The target, a bacterial head-tail adaptor protein: MSIKLNHFIELFRVEQETDPDGFPVERDVFLASVRAYREDRYGSETWKNRSLFSTATTLFRIRRVPGITLDTRCVVVTEDGRHNILSVEDIRRKGLYWEILAERVDTEGVVKDG
The starting binder, a minibinder of 90 residues: PSEEEVEEKRKMLIRYYNKAANYLNRIRHRLSPKDLERFTDIVESMRETVEKFLKAAKRGDDKEILKRAREMRKLAKEHNEFAKEVRENQ

Predicted structure:
Amino acid sequence: MSIKLNHFIELFRVEQETDPDGFPVERDVFLASVRAYREDRYGSETWKNRSLFSTATTLFRIRRVPGITLDTRCVVVTEDGRHNILSVEDIRRKGLYWEILAERVDTEGVVKDG
Amino acid sequence: PSEEEVEEKRKMLIRYYNKAANYLNRIRHRLSPKDLERFTDIVESMRETVEKFLKAAKRGDDKEILKRAREMRKLAKEHNEFAKEVRENQ
């Protein structure tokens, strides 16, 4: 099987905190830097036709990282942004590769004048 | 309220709205449809409160200025209490 792990990505786990105003915030806790196969879903008519129930923008495939558990409370950070993990699958249940379905997210608020 | 007090309230309202909107963007993929709807409703109410405050501030409507500041504090409390409930149920 030819798997091109030619992108550099960072993995983080988010932890819940409360700020001084009482608002919930999340802090990114670094897990690992890994090489990944990356496939962007831009231009996929199938994903576009199902967009009401799917916000996935990117597929990552990495070798399993011993000692790390990935789930929807983890994020992938790349040079072009932060991605929420929507799902993680063990390819063919062999424990060698994880396939990560992710969505890129904007992190800025709507009102900036102030 | 003085012009300084109005400016402090303006910054607070914008800050509260931005915190709630940013948090929703970070967690929405983990929310049930019902919880997503509730967070979205609160954040939208906050946005509307900011808009009404800004209009009141421009026309010098002191009653409305104070009313919208109190409304924002109430919405923030509601948001933060609901966020705590969602976190505890996970």
């Amino acid at each position: 099987m030819s798997i091109k792990l030619n992108h550099f990505i960072e993995l983080f786990r988010v932890e819940q905190e409360t700020d001084p105003d009482g608002f919930p915030v999340e802090r990114d806790v670094f897990l690992a830097s890994v090489r990944a196969y990356r496939e962007d879903r831009y231009g996929s008519e199938t994903w576009k036709n199902r967009s009401l129930f799917s916000t996935a923008t990117t597929l990552f495939r990495i070798r399993r990282v011993p000692g790390i558990t990935l789930d929807t409370r983890c994020v992938v950070v790349t040079e072009d942004g932060r991605h929420n993990i929507l799902s993680v699958e063990d390819i063919r249940r062999k424990g060698l590769y994880w396939e990560i379905l992710a969505e890129r997210v904007d992190t800025e608020g709507v009102v900036k004048d102030g | 309220p003085s012009e300084e007090e109005v400016e402090e309230k303006r910054k607070m309202l914008i800050r509260y709205y931005n915190k709630a909107a940013n948090y929703l963007n970070r967690i929405r993929h983990r929310l049930s449809p019902k919880d997503l709807e509730r967070f979205t409703d609160i954040v939208e109410s906050m946005r509307e409160t900011v808009e009404k405050f800004l209009k009141a501030a421009k026309r010098g409507d002191d009653k409305e200025i104070l009313k919208r500041a109190r409304e924002m504090r109430k919405l923030a409390k509601e948001h933060n209490e609901f966020a705590k409930e969602v976190r505890e149920n996970q």

Where does this binder sit? It lies against a strand-rich face of the target, where a run from V14 to E26 meets strand residues R82 to L86, E103 and the loop from V105 to G114. Two kinds of surface stand out. F23, P24, V110 and V111 are nonpolar, while D19, D21, E26, E103, E108 and D113 carry negative charge. The binder is a bundle of three helices. Helix 1 supplies most of the contacts, helix 3 covers F23, P24 and Q16, and helix 2 stays largely behind them.

How are the effects judged? Nothing here has been tested in a lab: the structures are computed, and each effect is called from a prediction model's own score for the interface. Each candidate is built on the current lead, which at first is the starting binder.

Is the variant with A20R, N22Q and R87S predicted to be the better binder here? No, it is predicted to be far worse, and the current lead stays. In the lead, the binder's A20 and N22 on helix 1 only graze the target, at F23 and at T107 and E108, while R87 on helix 3 lies against Q16. Afterward R20 rests on F23, Q22 has no steady partner and S87 just brushes Q16. Nearby, R15 loses its salt bridge with D21, and Y16 comes away from D21 and F23. One likely factor is the bulk of R20 beside F23, but the three replacements arrive together and can't be separated.

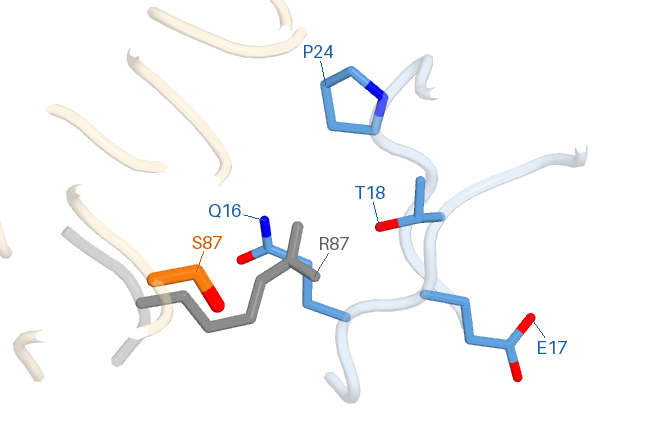
Close-up of R87S, with the old side chain in gray, the new one in orange and the target's Q16, E17, T18 and P24 in blue. Only one of the repeated predictions is pictured each time, with dashes for its possible hydrogen bonds; the description keeps to bonds found in a majority of the models.

Is the variant with Y17F, H29R and R87A a stronger or weaker binder than the current lead? Weaker, by prediction, so the lead is kept. On helix 1, Y17 covers V110 and V111, and H29 hydrogen-bonds to N84 and to the backbone of T72. F17 keeps only V111. R29 gives up both hydrogen bonds for a salt bridge with E103, and A87 still meets Q16 and P24. The whole binder also shifts, and R15 and R26 lose their salt bridges with D21 and D28. Perhaps the new charge pair at E103 doesn't repay what is lost, though the shift blurs any single cause.

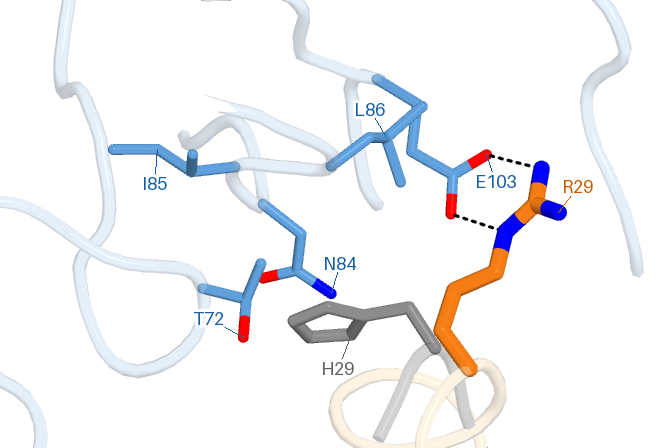
Close-up of H29R, with the target's T72, N84, I85, L86 and E103.

How do Y17F and H29R, without R87A, alter the interaction between binder and target? The interaction is predicted to be diminished, and the lead doesn't change. R87 is intact this time, so its loss isn't needed for a worse result. F17 sits on G109 and V111 and no longer on V110. R29 again pairs with E103 and now hydrogen-bonds to the backbone of S54, but the histidine's links to T72 and N84 are gone. R30, one turn from Y17's end of the contact chain, also lets go of T72. The likely reading is that a long charged side chain at 29 trades away a polar fit that the smaller histidine makes, although Y17F may share the blame.

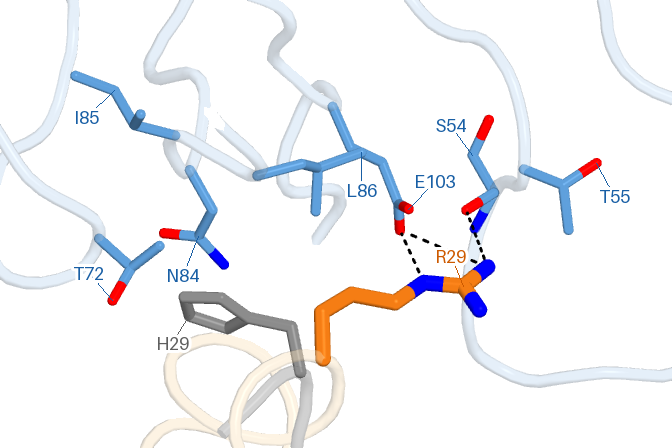
Close-up of H29R, with the target's S54, T55, T72, N84, I85, L86 and E103.

Does the pair R15Y and R26K push the predicted affinity of the binder up or down? Down, according to the model, and the lead stands. Both positions are on helix 1, facing acidic residues. R15 has a salt bridge with D21, which Y15 replaces with a hydrogen bond. R26 lies on E26 and pairs with D28, while K26 only grazes E26 and N84. K19 also loses its salt bridge with D21. The probable cost is charge pairing: tyrosine is neutral, and the lysine, though still positive, doesn't reach a partner.

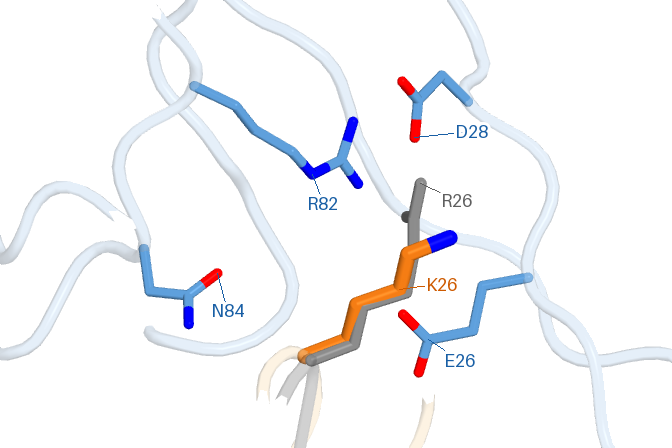
Close-up of R26K, with the target's E26, D28, R82 and N84.

Is the variant with Y16H, A20T and I27L predicted to be the better binder? No, it is predicted to be far worse, and it is set aside. Y16 on helix 1 lies over D21 and F23, whereas H16 keeps only F23. T20 now presses on F23, which A20 merely grazed, and residue 27 is marginal before and after. The salt bridges from R15 to D21 and from R26 to D28 disappear. Losing those charge pairs may explain part of the drop, but the contacts don't show which replacement sets it off.

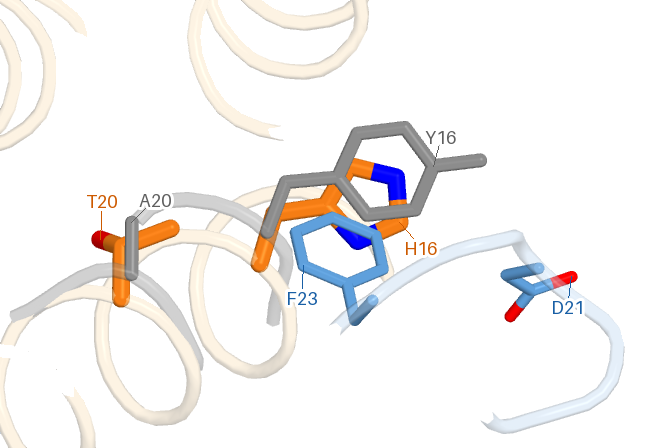
Close-up of Y16H and A20T, with the target's D21 and F23.

Is the variant with K19V and A76V stronger or weaker than the current lead? Far weaker, by prediction, and the lead remains. K19 on helix 1 forms salt bridges with D19 and D21 and lies along F23. A76 on helix 3 is a small residue set against the same F23. With both changed, the model no longer settles on a way for the two proteins to dock, so there are no new contacts to read. Valine can't carry lysine's charge to the two aspartates, which is a plausible reason, but A76V may matter as much.

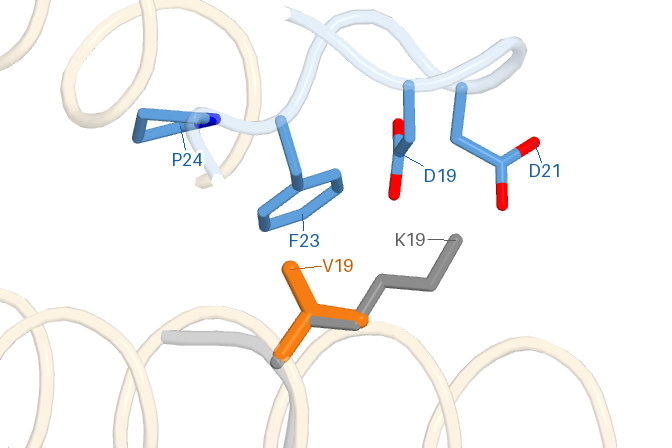
Close-up of K19V laid onto the earlier design's pose, with the target's D19, D21, F23 and P24.

How do I14R and N25S alter the interaction between binder and target? They leave it about unaltered, by prediction, and the lead is kept. Both residues are on helix 1 and have little to lose: I14 grazes V111, and N25 brushes N84, V105, D106 and E108. Neither R14 nor S25 finds a steady partner. R30 drops its hydrogen bond to the backbone of T72, yet the prediction hardly moves. Weak contacts at the start probably account for the small effect.

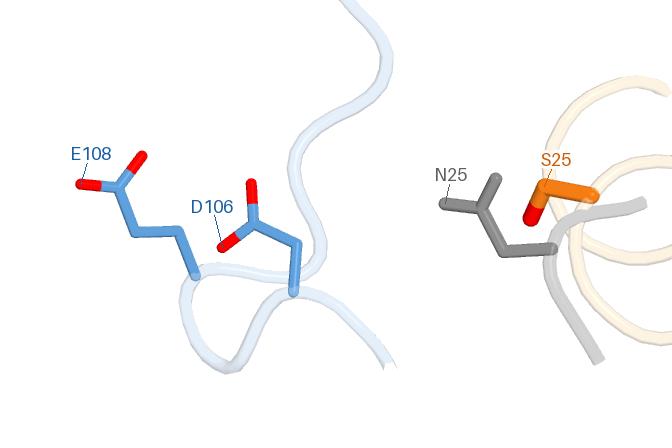
Close-up of N25S, with the target's D106 and E108.

Do I14Q and Y16R push the predicted affinity up or down? Neither direction, it seems: the computed result is about level, and the lead is unchanged. Q14 loses the light touch on V111. R16 still lies on F23 but leaves D21, and K19 comes off D19. In partial exchange, R26 gains a salt bridge with E26. Arginine's long side chain can still cover F23, which may be why the tyrosine can be spared in this pairing.

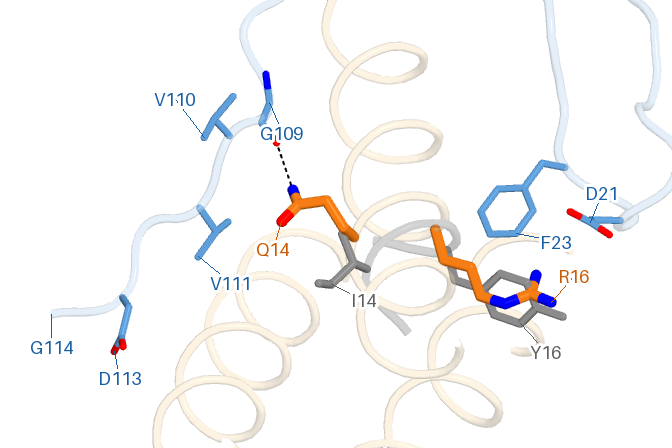
Close-up of Y16R and I14Q, with the target's D21, F23, G109, V110, V111, D113 and G114.

Is the variant with Y17F, R26N and A76W predicted to be the better binder? No, it is predicted to be far worse, and the lead holds. Y17 covers V110 and V111, R26 pairs with D28 and lies on E26, and A76 fits against F23. With all three replaced, the model gives no dependable docking, so the new contacts are unknown. Tryptophan is far larger than alanine and may not fit at 76, but asparagine also removes a positive charge, and the two effects can't be told apart.

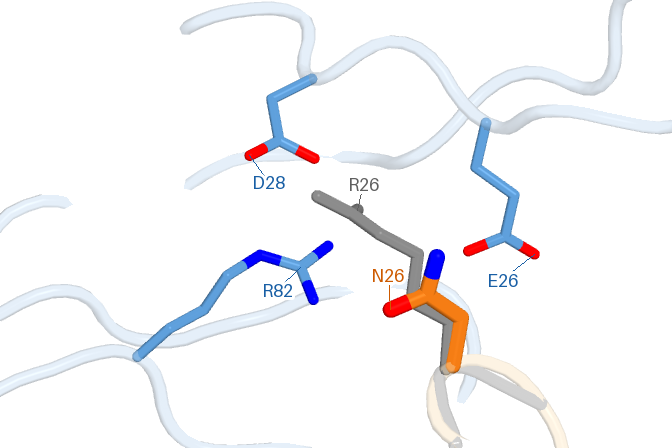
Close-up of R26N laid onto the earlier design's pose, with the target's E26, D28 and R82.

Is the variant with I14V, R30Y and N80Q stronger or weaker than the current lead? Weaker, by prediction, so the lead stays. R30, near the end of helix 1, has a salt bridge with E26, a hydrogen bond to the backbone of T72 and contact with R73. Y30 keeps none of these and rests on N84 instead. On helix 3, Q80 still covers G22 and F23, though its hydrogen bond moves from the backbone of G22 to that of D21. V14 touches nothing steadily. The lost charge at 30 is the likeliest cost, since tyrosine can't pair with E26.

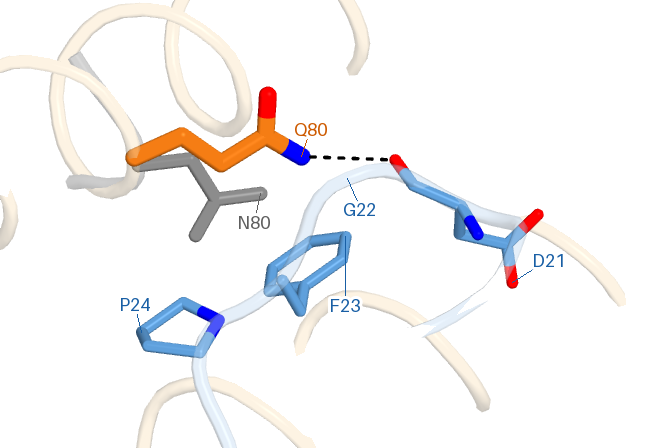
Close-up of N80Q, with the target's D21, G22, F23 and P24.

How do A76M and H79R alter the interaction between binder and target? It is predicted to be greatly diminished, and the lead is retained. Both residues sit on helix 3, A76 against F23 and H79 against F23 and P24. Once they are replaced, no reliable docked arrangement emerges. Two larger side chains on one nonpolar patch may crowd it, but this candidate can't say which does the harm.

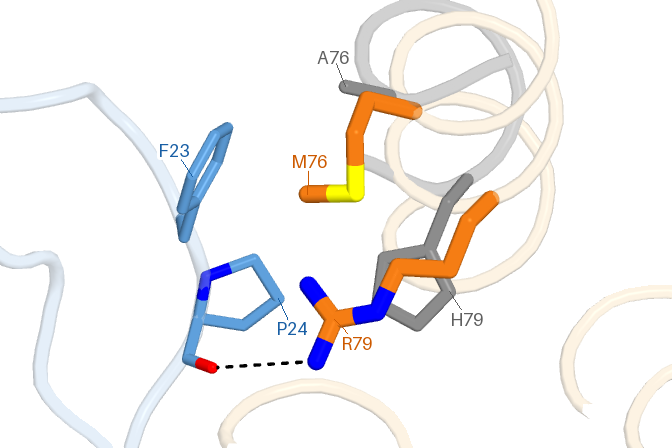
Close-up of H79R and A76M, with the target's F23 and P24.

Do D41E, E51D and E88R push the predicted affinity up or down? Up, by prediction, and all three carry forward into a new lead. None of them touches the target, before or after: 41 and 51 are on helix 2, and 88 is on helix 3. What changes is their neighbor R87, which now hydrogen-bonds to Q16 and to the backbone of V25 and lies on P24. Why this follows isn't clear from the contacts, and no single replacement can take the credit.

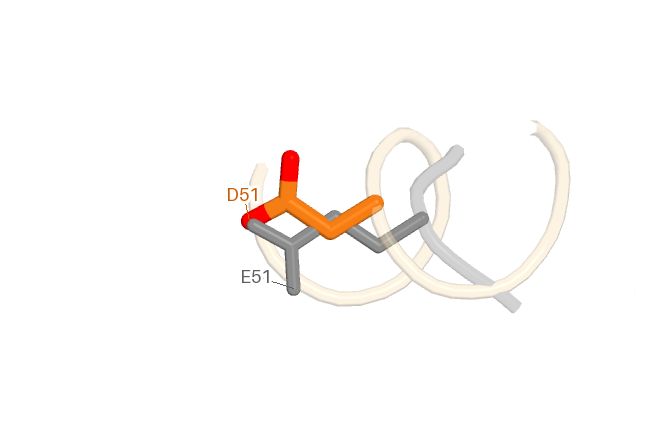
Close-up of E51D, with no target residue near enough to be drawn.

Is the variant with A20R and H29N predicted to be the better binder? No, it is predicted to be far worse than the new lead, which stays. H29 still hydrogen-bonds to N84 and the backbone of T72 and lies on L86, while A20 grazes F23. With R20 and N29 in place, the model finds no trustworthy docking. Asparagine is polar but smaller than histidine and may not fill the same space, while arginine adds bulk at 20. Either could be responsible.

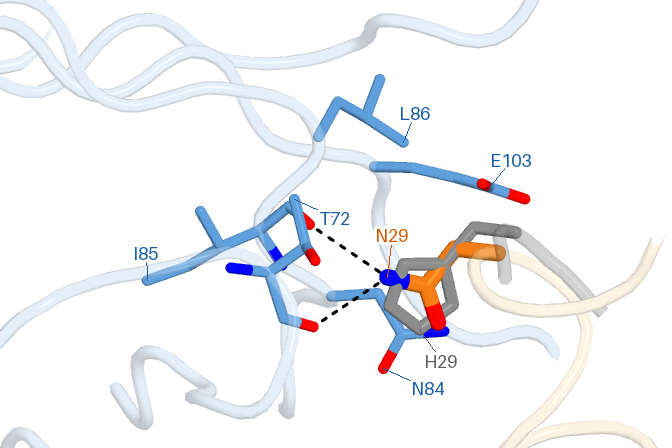
Close-up of H29N, with the target's T72, N84, I85, L86 and E103.

Is the variant with L13V and N22I stronger or weaker than the current lead? Stronger, by prediction, and both replacements join the lead. L13 on helix 1 doesn't contact the target, and neither does V13. N22 only grazes E108, but I22 lies firmly on V110. Q90, at the binder's tail, gains a hydrogen bond to Q16 as R87 gives one up. A nonpolar side chain meeting nonpolar V110 is a sensible explanation, though L13V comes with it.

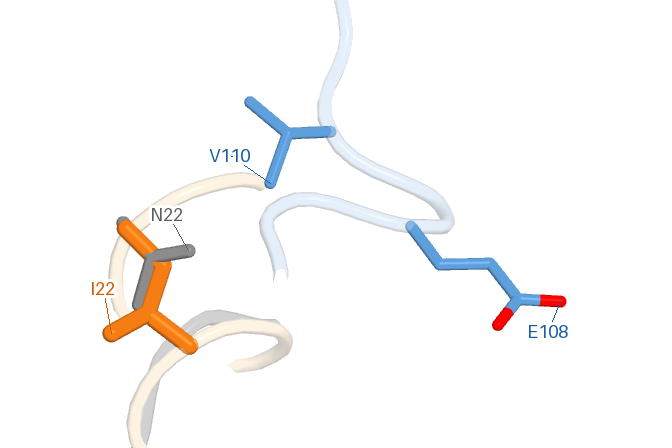
Close-up of N22I, with the target's E108 and V110.

How do R30K, E37R and R87E alter the interaction between binder and target? It is predicted to be diminished, and the lead doesn't move. K30 keeps its contact with T72 but loses the salt bridge with E26 and the hydrogen bond to T72's backbone. R87 lies on Q16 and P24 and hydrogen-bonds to the backbone of E17 and V25, whereas E87 keeps only Q16. Residue 37, on helix 2, is clear of the target throughout. The lost arginine contacts at 30 and 87 probably both count, in shares that can't be assigned.

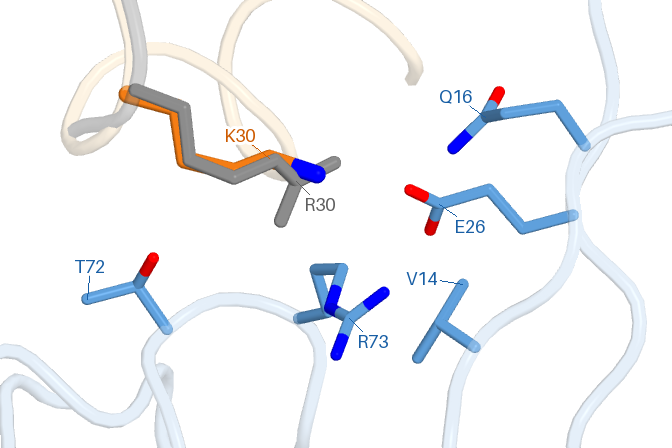
Close-up of R30K, with the target's V14, Q16, E26, T72 and R73.

Do K19L and R47H push the predicted affinity up or down? Down, by prediction, and the lead is kept. L19 still covers F23 but can't form the salt bridges that K19 makes with D19 and D21. On helix 2, R47 lies on V111, which H47 only grazes. R15 picks up a salt bridge with D19, yet R87 lets go of P24 and the backbone of E17 and V25. Lost charge at 19 is a likely reason, with R47H a possible contributor.

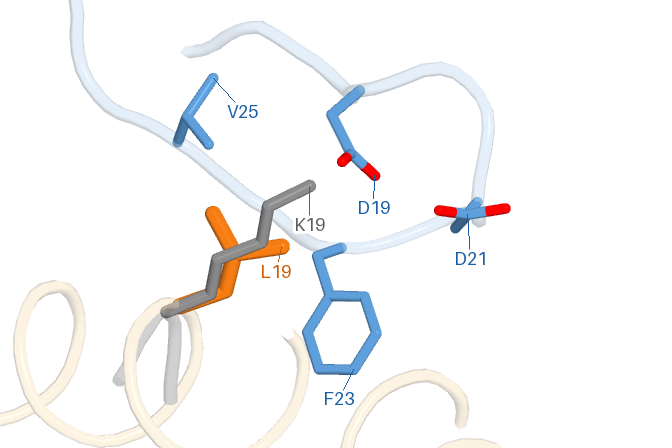
Close-up of K19L, with the target's D19, D21, F23 and V25.

Which design comes out best overall? The one carrying D41E, E51D, E88R, L13V and N22I, which is predicted to be far better than the starting binder.

The best design: PSEEEVEEKRKMVIRYYNKAAIYLNRIRHRLSPKDLERFTEIVESMRETVDKFLKAAKRGDDKEILKRAREMRKLAKEHNEFAKEVRRNQ

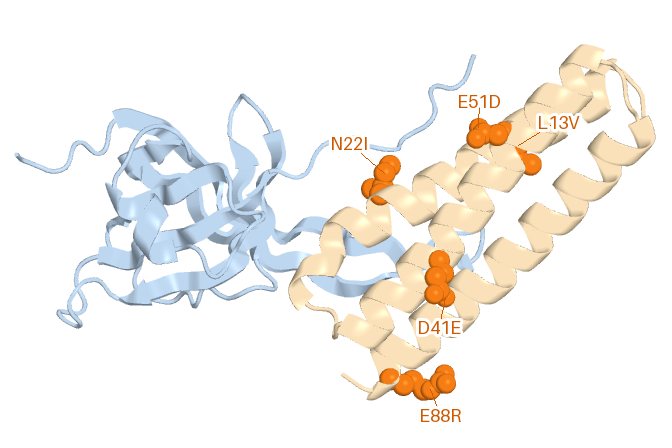
The whole final complex, with the target in pale blue, the binder in pale orange and the side chains that differ from the start as orange spheres.

What does this target want from a binder? The predictions favor positive side chains along helix 1 facing the acidic residues: K19 toward D19 and D21, R15 toward D21, and R30 toward E26. Every candidate that replaces one of these is predicted to be worse, though always alongside other replacements. R26 follows the same pattern, with its partner less settled. At 29, histidine is favored over arginine or asparagine, and at 87 arginine is favored over serine, alanine or glutamate.

Around F23 the predictions favor a small residue at 76, since valine, methionine and tryptophan all appear in candidates that fare far worse. Alanine at 20 looks similar, with arginine and threonine both in poor company. Position 16 is more forgiving, as arginine there comes out about level in one pairing. Facing V110, a nonpolar side chain at 22 looks helpful, while Y17 is best left alone until Y17F is tried by itself.

What is best avoided? Stripping charge from the residues that face the aspartates and glutamates, and adding bulk against F23. Positions away from the interface still deserve attention, because a set of replacements there improves the prediction for reasons the contacts don't reveal.